The target is hemerythrin from Pseudomonadota.

Target sequence: MMNIMMHSDFSEIQTMEQKLDGQVFWQPEFATGIQVIDDQHRVLIAMLNEANMKINDHSPSSELDLIVQGLLNYAGYHFGTEERFAADSGYFDKQPEEASAHLAQHHAFADRVTQIKQELGSGQRISKADLVAFLKSWLINHILNTDMKLGAYLRTATG

Starting binder: MALYDLSRLTPEERERFGRIAARIFKRAARADFESGEVSPETRRELQEDARELRELYERAERRR

In silico complex, binder last:
């Protein structure tokens, strides 16, 4: 079992992120090679950074609510794009395990977001900063691991 | 590892970045969160918005 948490490159990335006020910058390693998807990933990163900035600036709760809701709506739109590309390209037929895992991740994300929003609305100890941190971690991991597989398939299937 | 830092944009370009982002937040509110569906018109608008943001990311990259 590989323990990626002990890798020195991972530690360097976290340190750079902290030095840059917690902002996530677009990196070449994020590129799936599918321009529509990569454009949407850049938008998601921009929206995450805006949410982080509003938290760090102690912006009014109502403004942060709008930012977070916009981020969630865009994530849904983005997942719809990926699912449409997967369906149109035959991904579910040609790589069924990868396609099913990808869809399951989108469903798990929606479930987790719904759960967190219920906890926020009931006065639980979950903060909006916790939600944004979850979104950041989840989206970066999804891009680097899951979207890359779809991108690789799409480049060969559509070429 | 290269990092693309938007601080290399001019103040005017950063302001435009913010205006495009705000427009995206407003347009994304039209999406159905669960299905991700938007009208064809909203999809075209969001795709153009994303292209405009990509251009600004690329300008920052060229100024590294």
């Amino acid at each position: 079992m590989m323990n990626i948490m002990m890798h020195s490159d991972f530690s360097e990335i976290q340190t750079m992120e902290q030095k840059l006020d917690g902002q996530v910058f677009w990196q070449p390693e994020f590129a799936t090679g599918i321009q529509v998807i990569d454009d949407q990933h850049r938008v998601l990163i921009a929206m995450l950074n805006e949410a982080n900035m509003k938290i760090n600036d102690h912006s009014p709760s109502s403004e942060l609510d709008l930012i977070v809701q916009g981020l969630l709506n865009y994530a849904g739109y983005h997942f719809g794009t990926e699912e449409r590309f997967a369906a149109d390209s035959g991904y579910f037929d040609k790589q069924p395990e990868e396609a099913s895992a990808h869809l399951a991740q989108h469903h798990a994300f929606a479930d987790r977001v719904t759960q967190i929003k219920q906890e926020l609305g009931s006065g639980q100890r979950i903060s909006k900063a916790d939600l944004v941190a979850f979104l950041k971690s989840w989206l970066i991991n999804h891009i680097l691991n899951t979207d890359m597989k779809l991108g690789a398939y799409l480049r060969t299937a559509t070429g | 590892m290269a990092l693309y830092d938007l601080s290399r944009l001019t103040p005017e370009e950063r302001e435009r970045f913010g205006r495009i982002a705000a427009r995206i937040f407003k347009r994304a509110a039209r999406a159905d969160f669960e299905s991700g569906e938007v009208s064809p018109e909203t999809r075209r608008e969001l795709q153009e918005d994303a292209r405009e943001l990509r251009e600004l990311y690329e300008r920052a990259e060229r100024r590294r």

Every structure and binding effect described here is a product of computation, not of measurement.

What does D5→S + F33→M do to the starting binder? Both residues sit in loops, D5 against target F25 and F33 against target L72, A110 and V113.

Result: The pair is predicted to be neutral, and the starting binder remains the parent. The pose shifts, S5 only grazes target Q23, and M33 finds no lasting partner. Binder Y4 gains hydrogen bonds to target R42 and N49, which may offset the lost packing.

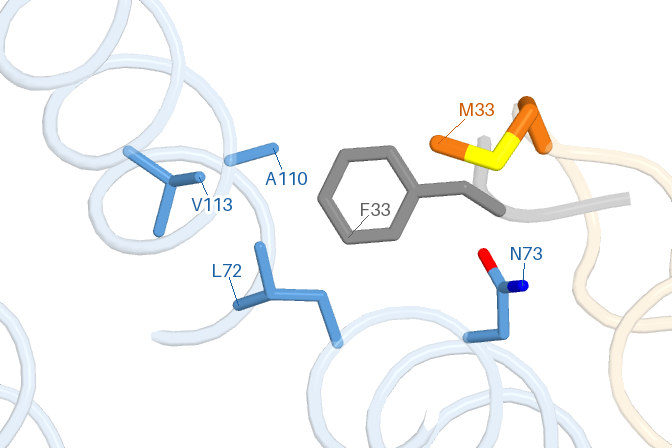
F33→M near target L72, N73, A110 and V113, with the old side chain in gray, the new one in orange and target residues in blue. Each close-up shows one of several predicted models, with close polar atoms joined by dashes; the text goes by what most predictions agree on, which may be fewer bonds.

How does L46→I + A50→S fare? These positions lie in the binder's second helix, where L46 rests on target Y77 and A50 on target D39.

Result: The predicted effect is strongly negative, and the binder can no longer be placed reliably. That leaves no contacts to interpret, though isoleucine and serine are both poorer helix formers than the residues they replace.

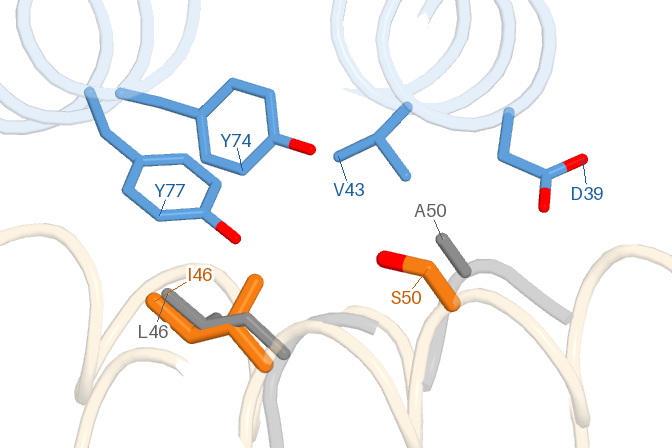
L46→I and A50→S with target D39, V43, Y74 and Y77.

What about A31→Q + R54→N? Loop residue A31 brushes target N73 and Y77. R54, in the second helix, lies against target Q35, D39 and R42, hydrogen bonding to Q35 and forming a salt bridge with D39.

Result: This variant ranks far lower than the parent. In a shifted pose, Q31 hydrogen bonds to the backbone of target N73, while N54 touches only target R42. Losing the salt bridge is a likely cost, since asparagine is short and uncharged.

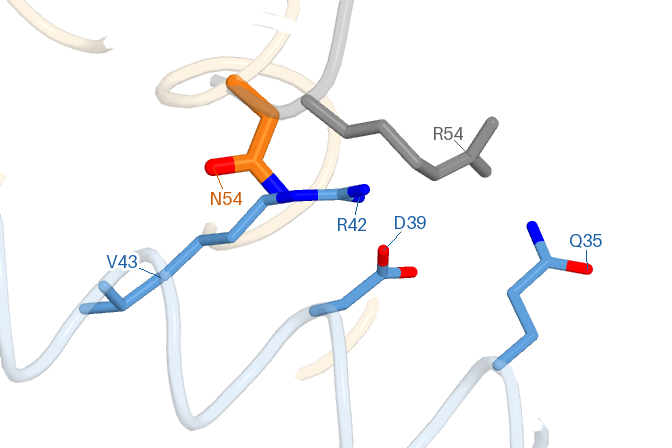
R54→N with target Q35, D39, R42 and V43.

How does the binder respond to F33→Y + L46→E? This adds a hydroxyl to the ring that meets target L72, A110 and V113, and puts an acid in place of the leucine on target Y77.

Result: The variant is inferior by the score. Y33 moves over to target N73, Y74 and Y77. E46 hydrogen bonds to target Y74, but binder I24 and A28 lose contact with that ring. A charged group may be a poor trade for nonpolar packing here.

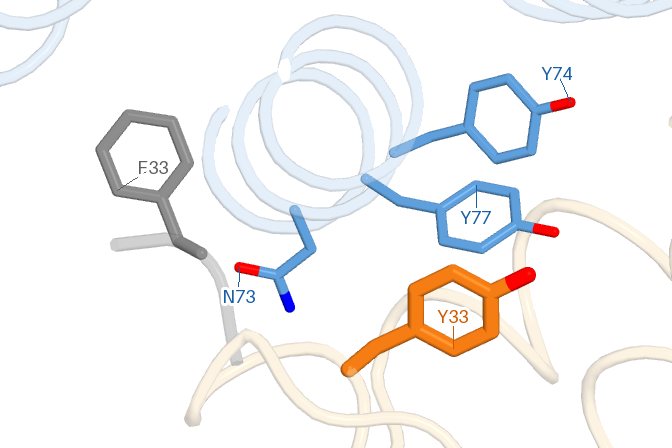
F33→Y with target N73, Y74 and Y77, the old binder overlaid on the new pose.

What happens with D5→E + R54→K? Both substitutions preserve charge, one at the loop contact with target F25 and the other at the salt bridge to target D39.

Result: They are predicted to be deleterious. E5 still touches target F25, but K54 loses target Q35 and D39 and stays beside the like-charged R42. Binder Y57 also lets go of target W26. Positive charge alone seems insufficient at 54, perhaps because arginine's reach and broad hydrogen-bonding head matter too.

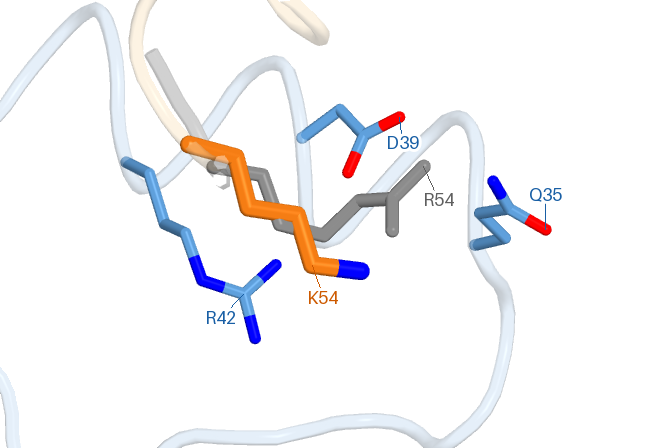
R54→K with target Q35, D39 and R42.

Where does F17→Y + D32→P lead? F17, in the first helix, leans on target A46, while loop residue D32 has no consistent target contact.

Result: The predicted effect is positive, and this variant becomes the parent. Y17 keeps the contact with target A46 and adds a hydrogen bond to target N49. P32 only skims target N73, but may stiffen its loop. The pose shifts, bringing binder A21 against target A46 and E50. Either substitution could be responsible for the gain.

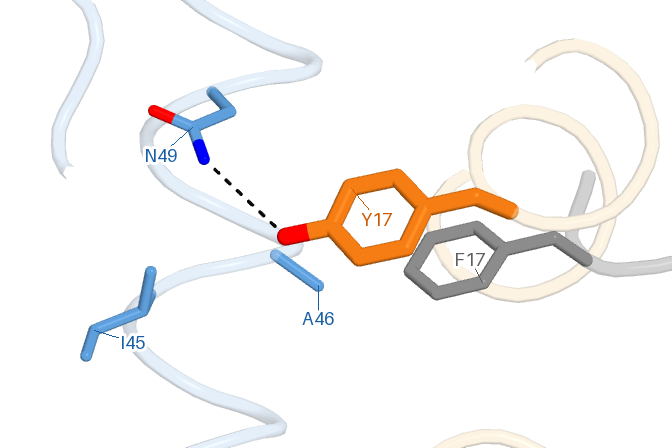
F17→Y with target I45, A46 and N49.

What comes of I24→Y + Y57→D? I24, in the first helix, sits against target V43, M47 and Y74. Y57, in the second, lies on target W26 and R42.

Result: The new variant ranks much lower. Y24 touches the same residues as before, and D57 forms a salt bridge with target R42, but the pose shifts. Tyrosine may be too bulky at 24, although the contacts do not settle which substitution is at fault.

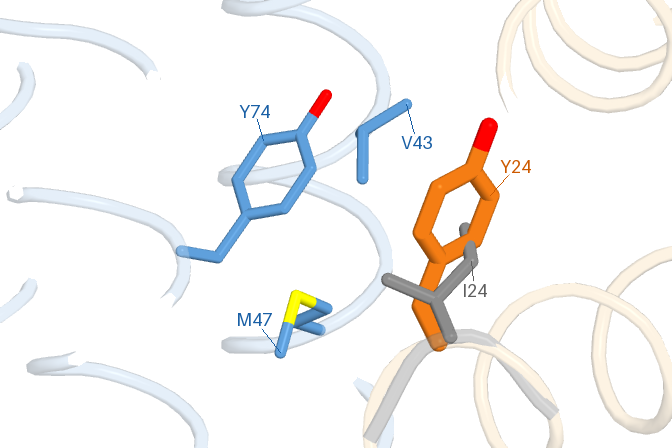
I24→Y with target V43, M47 and Y74.

How does L3→I + R54→Q compare with the parent? L3, in the N-terminal loop, contacts target Q27 and P28, and R54 contacts target Q35 and D39.

Result: It is predicted to be strongly deleterious. I3 makes only a glancing contact with target W26. Q54 hydrogen bonds to target R42 and leaves D39 behind, suggesting that a neutral hydrogen bond is no replacement for the salt bridge.

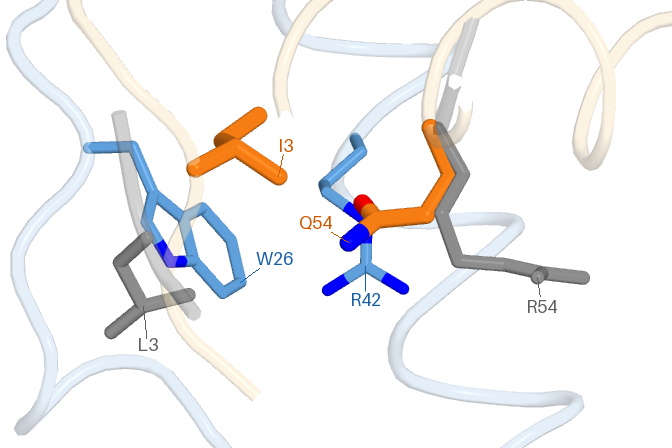
L3→I and R54→Q with target W26 and R42, the old binder overlaid on the new pose.

What follows from Y17→F + P32→L? This removes the hydroxyl that bonds to target N49 and replaces the proline at the edge of target N73.

Result: The predicted effect is negative and large. The binder adopts a different pose, with F17 on target N73 and Y77, and L32 on target P60, L64 and I67. The starting binder held the original site with F17, so the new leucine is the likelier cause, perhaps by offering a competing hydrophobic contact.

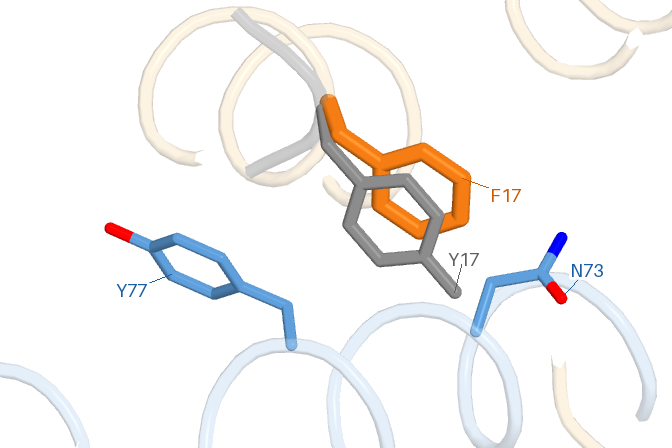
Y17→F with target N73 and Y77, the old binder overlaid on the new pose.

What is the effect of L6→S + I24→V? Loop residue L6 touches target F25, and I24 covers target V43, M47 and Y74.

Result: This variant is superior by the score and takes over as the parent. S6 has no regular partner, while V24 keeps all of the isoleucine's neighbors. Binder E34 gains a hydrogen bond to target Q69, and binder L53 meets target R42. The smaller valine may let the helix seat better, but its share cannot be separated from the serine's.

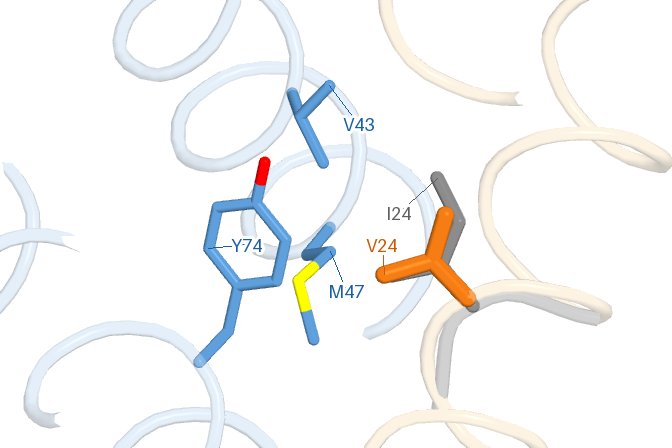
I24→V with target V43, M47 and Y74.

What does V38→I + R43→V change? V38, in the loop between the helices, touches target Y77. Binder R43, in the second helix, sits near the like-charged target R84.

Result: The predicted effect is negligible, so the parent stays. I38 and V43 of the binder both contact target Y77, and the charge pairing with R84 is gone. Binder A28 loses its backbone hydrogen bond to target N73, which might cancel a small gain.

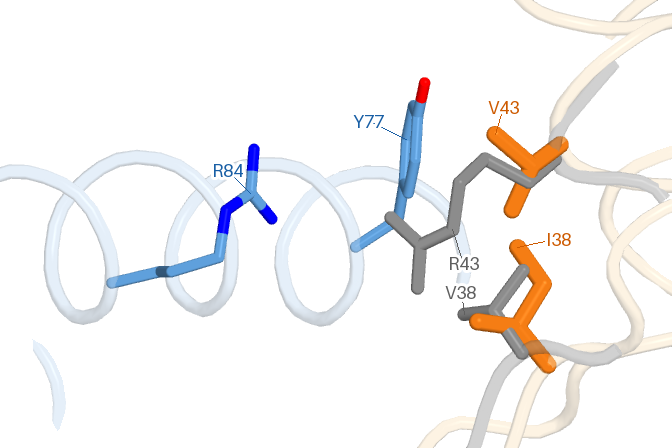
V38→I and R43→V with target Y77 and R84.

And Y4→I + A22→S? Y4, in the N-terminal loop, now just brushes target Q27, and A22, in the first helix, just brushes target E50.

Result: The variant ranks level with the parent and is not carried forward. I4 grazes target F25, and S22 hydrogen bonds to target E50. A bond at the rim competes with water, which may be why it brings no evident benefit.

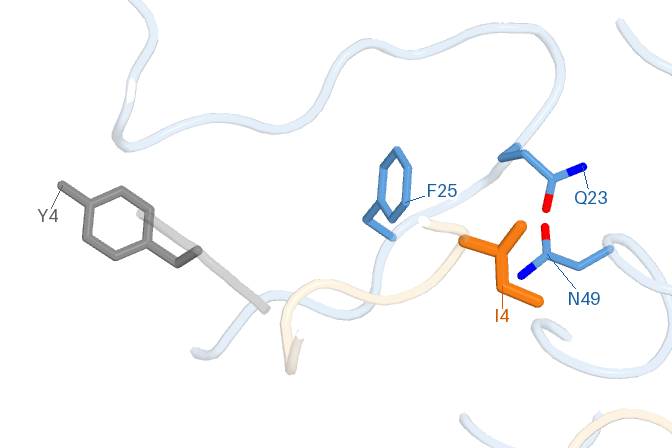
Y4→I with target Q23, F25 and N49, the old binder overlaid on the new pose.

How does A2→I + Y57→Q turn out? A2, near the N-terminus, has faint contact with target Q27, while Y57 rests on target W26 and R42.

Result: These substitutions are predicted to be neutral, leaving the parent in place. I2 makes no stable contact, and Q57 trades the ring's packing for a hydrogen bond to target R42. An aromatic residue appears dispensable at 57.

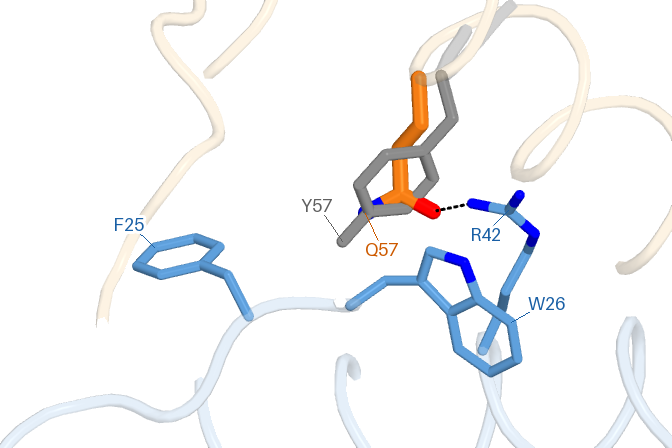
Y57→Q with target F25, W26 and R42.

What happens under A50→Y + R54→S? These residues sit a helical turn apart and both touch target D39, with R54 supplying the salt bridge and also reaching target Q35.

Result: The variant is far inferior by the score. Y50 hydrogen bonds to target D39, but S54 loses its hold on the target, and the bond between binder E34 and target Q69 disappears. A hydroxyl apparently cannot stand in for arginine as the partner of D39, and the bulk at 50 may add to the cost.

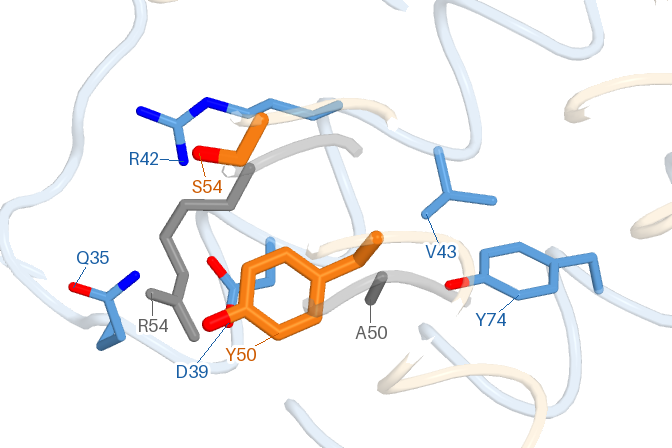
A50→Y and R54→S with target Q35, D39, R42, V43 and Y74.

What about A2→M + R43→E? This lengthens the residue that skims target Q27 and reverses the charge facing target R84.

Result: The ranking is essentially unchanged, and so is the parent. M2 has no persistent contact. E43 touches target Y77 and forms a salt bridge with target R84. With arginine, valine and glutamate all faring alike, this position is probably too exposed for charge to count for much.

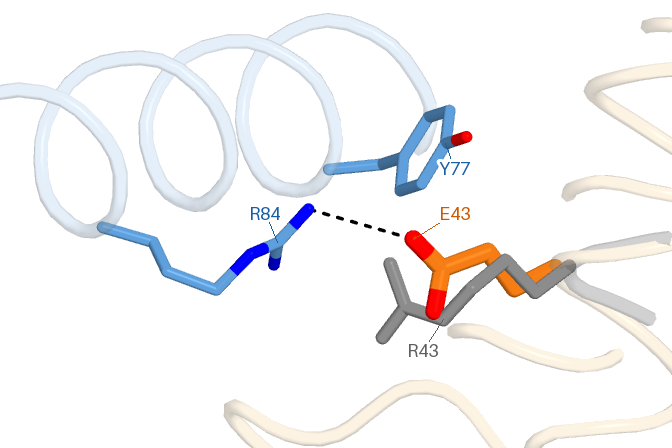
R43→E with target Y77 and R84.

How does the interface take F25→W + A31→V? Binder F25, in the first helix, nestles against target M47, I67, G70 and L71, and A31 lightly touches target N73.

Result: The predicted effect is negative. W25 keeps the same neighbors, and V31 presses against target N73. However, binder F33 loses its backbone hydrogen bond to target N73, and binder E34 its bond to target Q69. Extra bulk at either position may nudge the loop out of place.

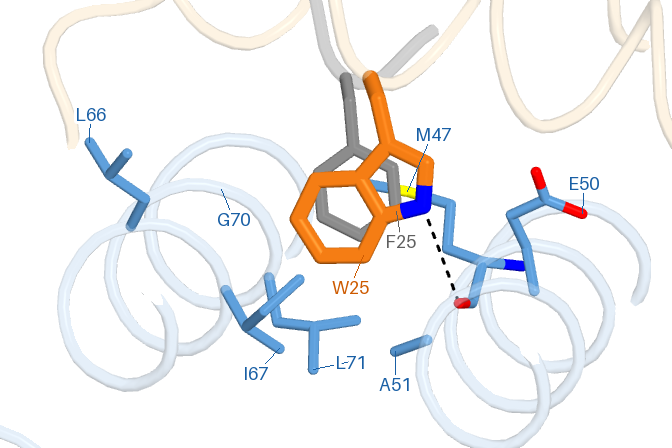
F25→W with target M47, E50, A51, L66, I67, G70 and L71.

What does A21→Q + L46→F bring? A21, in the first helix, faces target A46 and E50, while L46 lies across target Y74 and Y77.

Result: It ranks lower than the parent. Q21 adds a hydrogen bond to the backbone of target A46, and F46 retains both tyrosines. Yet binder F25 loses target G70, and binder F33 loses target L72 and its bond to N73. The larger side chains may prop the binder away from those contacts.

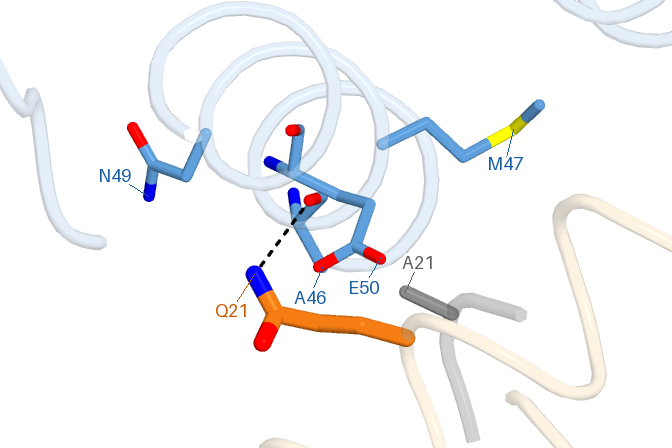
A21→Q with target A46, M47, N49 and E50.

How does V38→F + L46→K perform? Both old residues touch target Y77, and L46 also touches target Y74.

Result: The combination is predicted to be highly deleterious. F38 and K46 both contact target Y77, but K46 misses Y74. Binder F33 loses target A110, and binder E34 loses target Q69. Lysine may cover the tyrosines poorly, and phenylalanine may crowd the loop.

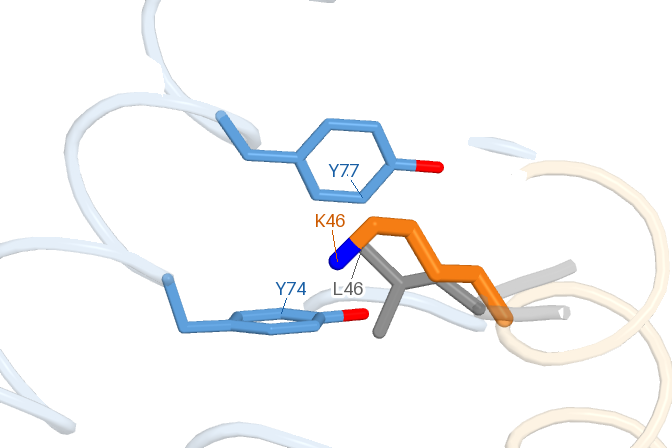
L46→K with target Y74 and Y77.

The best design overall carries L6→S + F17→Y + I24→V + D32→P. It ranks higher than the starting binder, and its interface is predicted with confidence.

Final binder: MALYDSSRLTPEERERYGRIAARVFKRAARAPFESGEVSPETRRELQEDARELRELYERAERRR

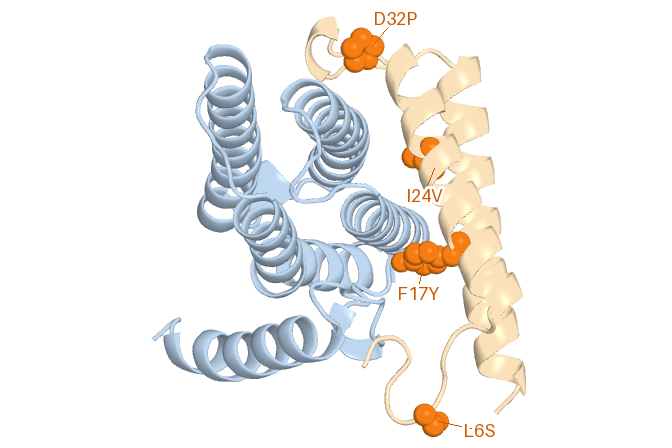
The final complex, with the target in pale blue, the binder in pale orange and side chains that differ from the start as orange spheres.

For this target, the predictions favor a close-fitting hydrophobic core with a few well-placed polar contacts. In the first helix, that means a compact aliphatic residue at 24 against target V43, M47 and Y74, phenylalanine at 25 against target M47, I67, G70 and L71, alanine at 21, and tyrosine at 17 reaching target N49. In the connecting loop, they favor proline at 32 and valine or isoleucine at 38, with F33 and E34 left able to bond to target N73 and Q69.

In the second helix, the predictions favor leucine at 46 over target Y74 and Y77, alanine at 50, and arginine at 54 paired with target D39. Every variant that replaces L46 or R54 ranks lower, though each also carries a second substitution. Binder positions 2, 4, 22 and 43 look tolerant, and 57 accepts glutamine.

The changes to avoid, by these predictions, are added bulk in the core, a charge at 46, leucine at 32, and trading an established contact for a new hydrogen bond at the cost of the D39 salt bridge or the surrounding packing.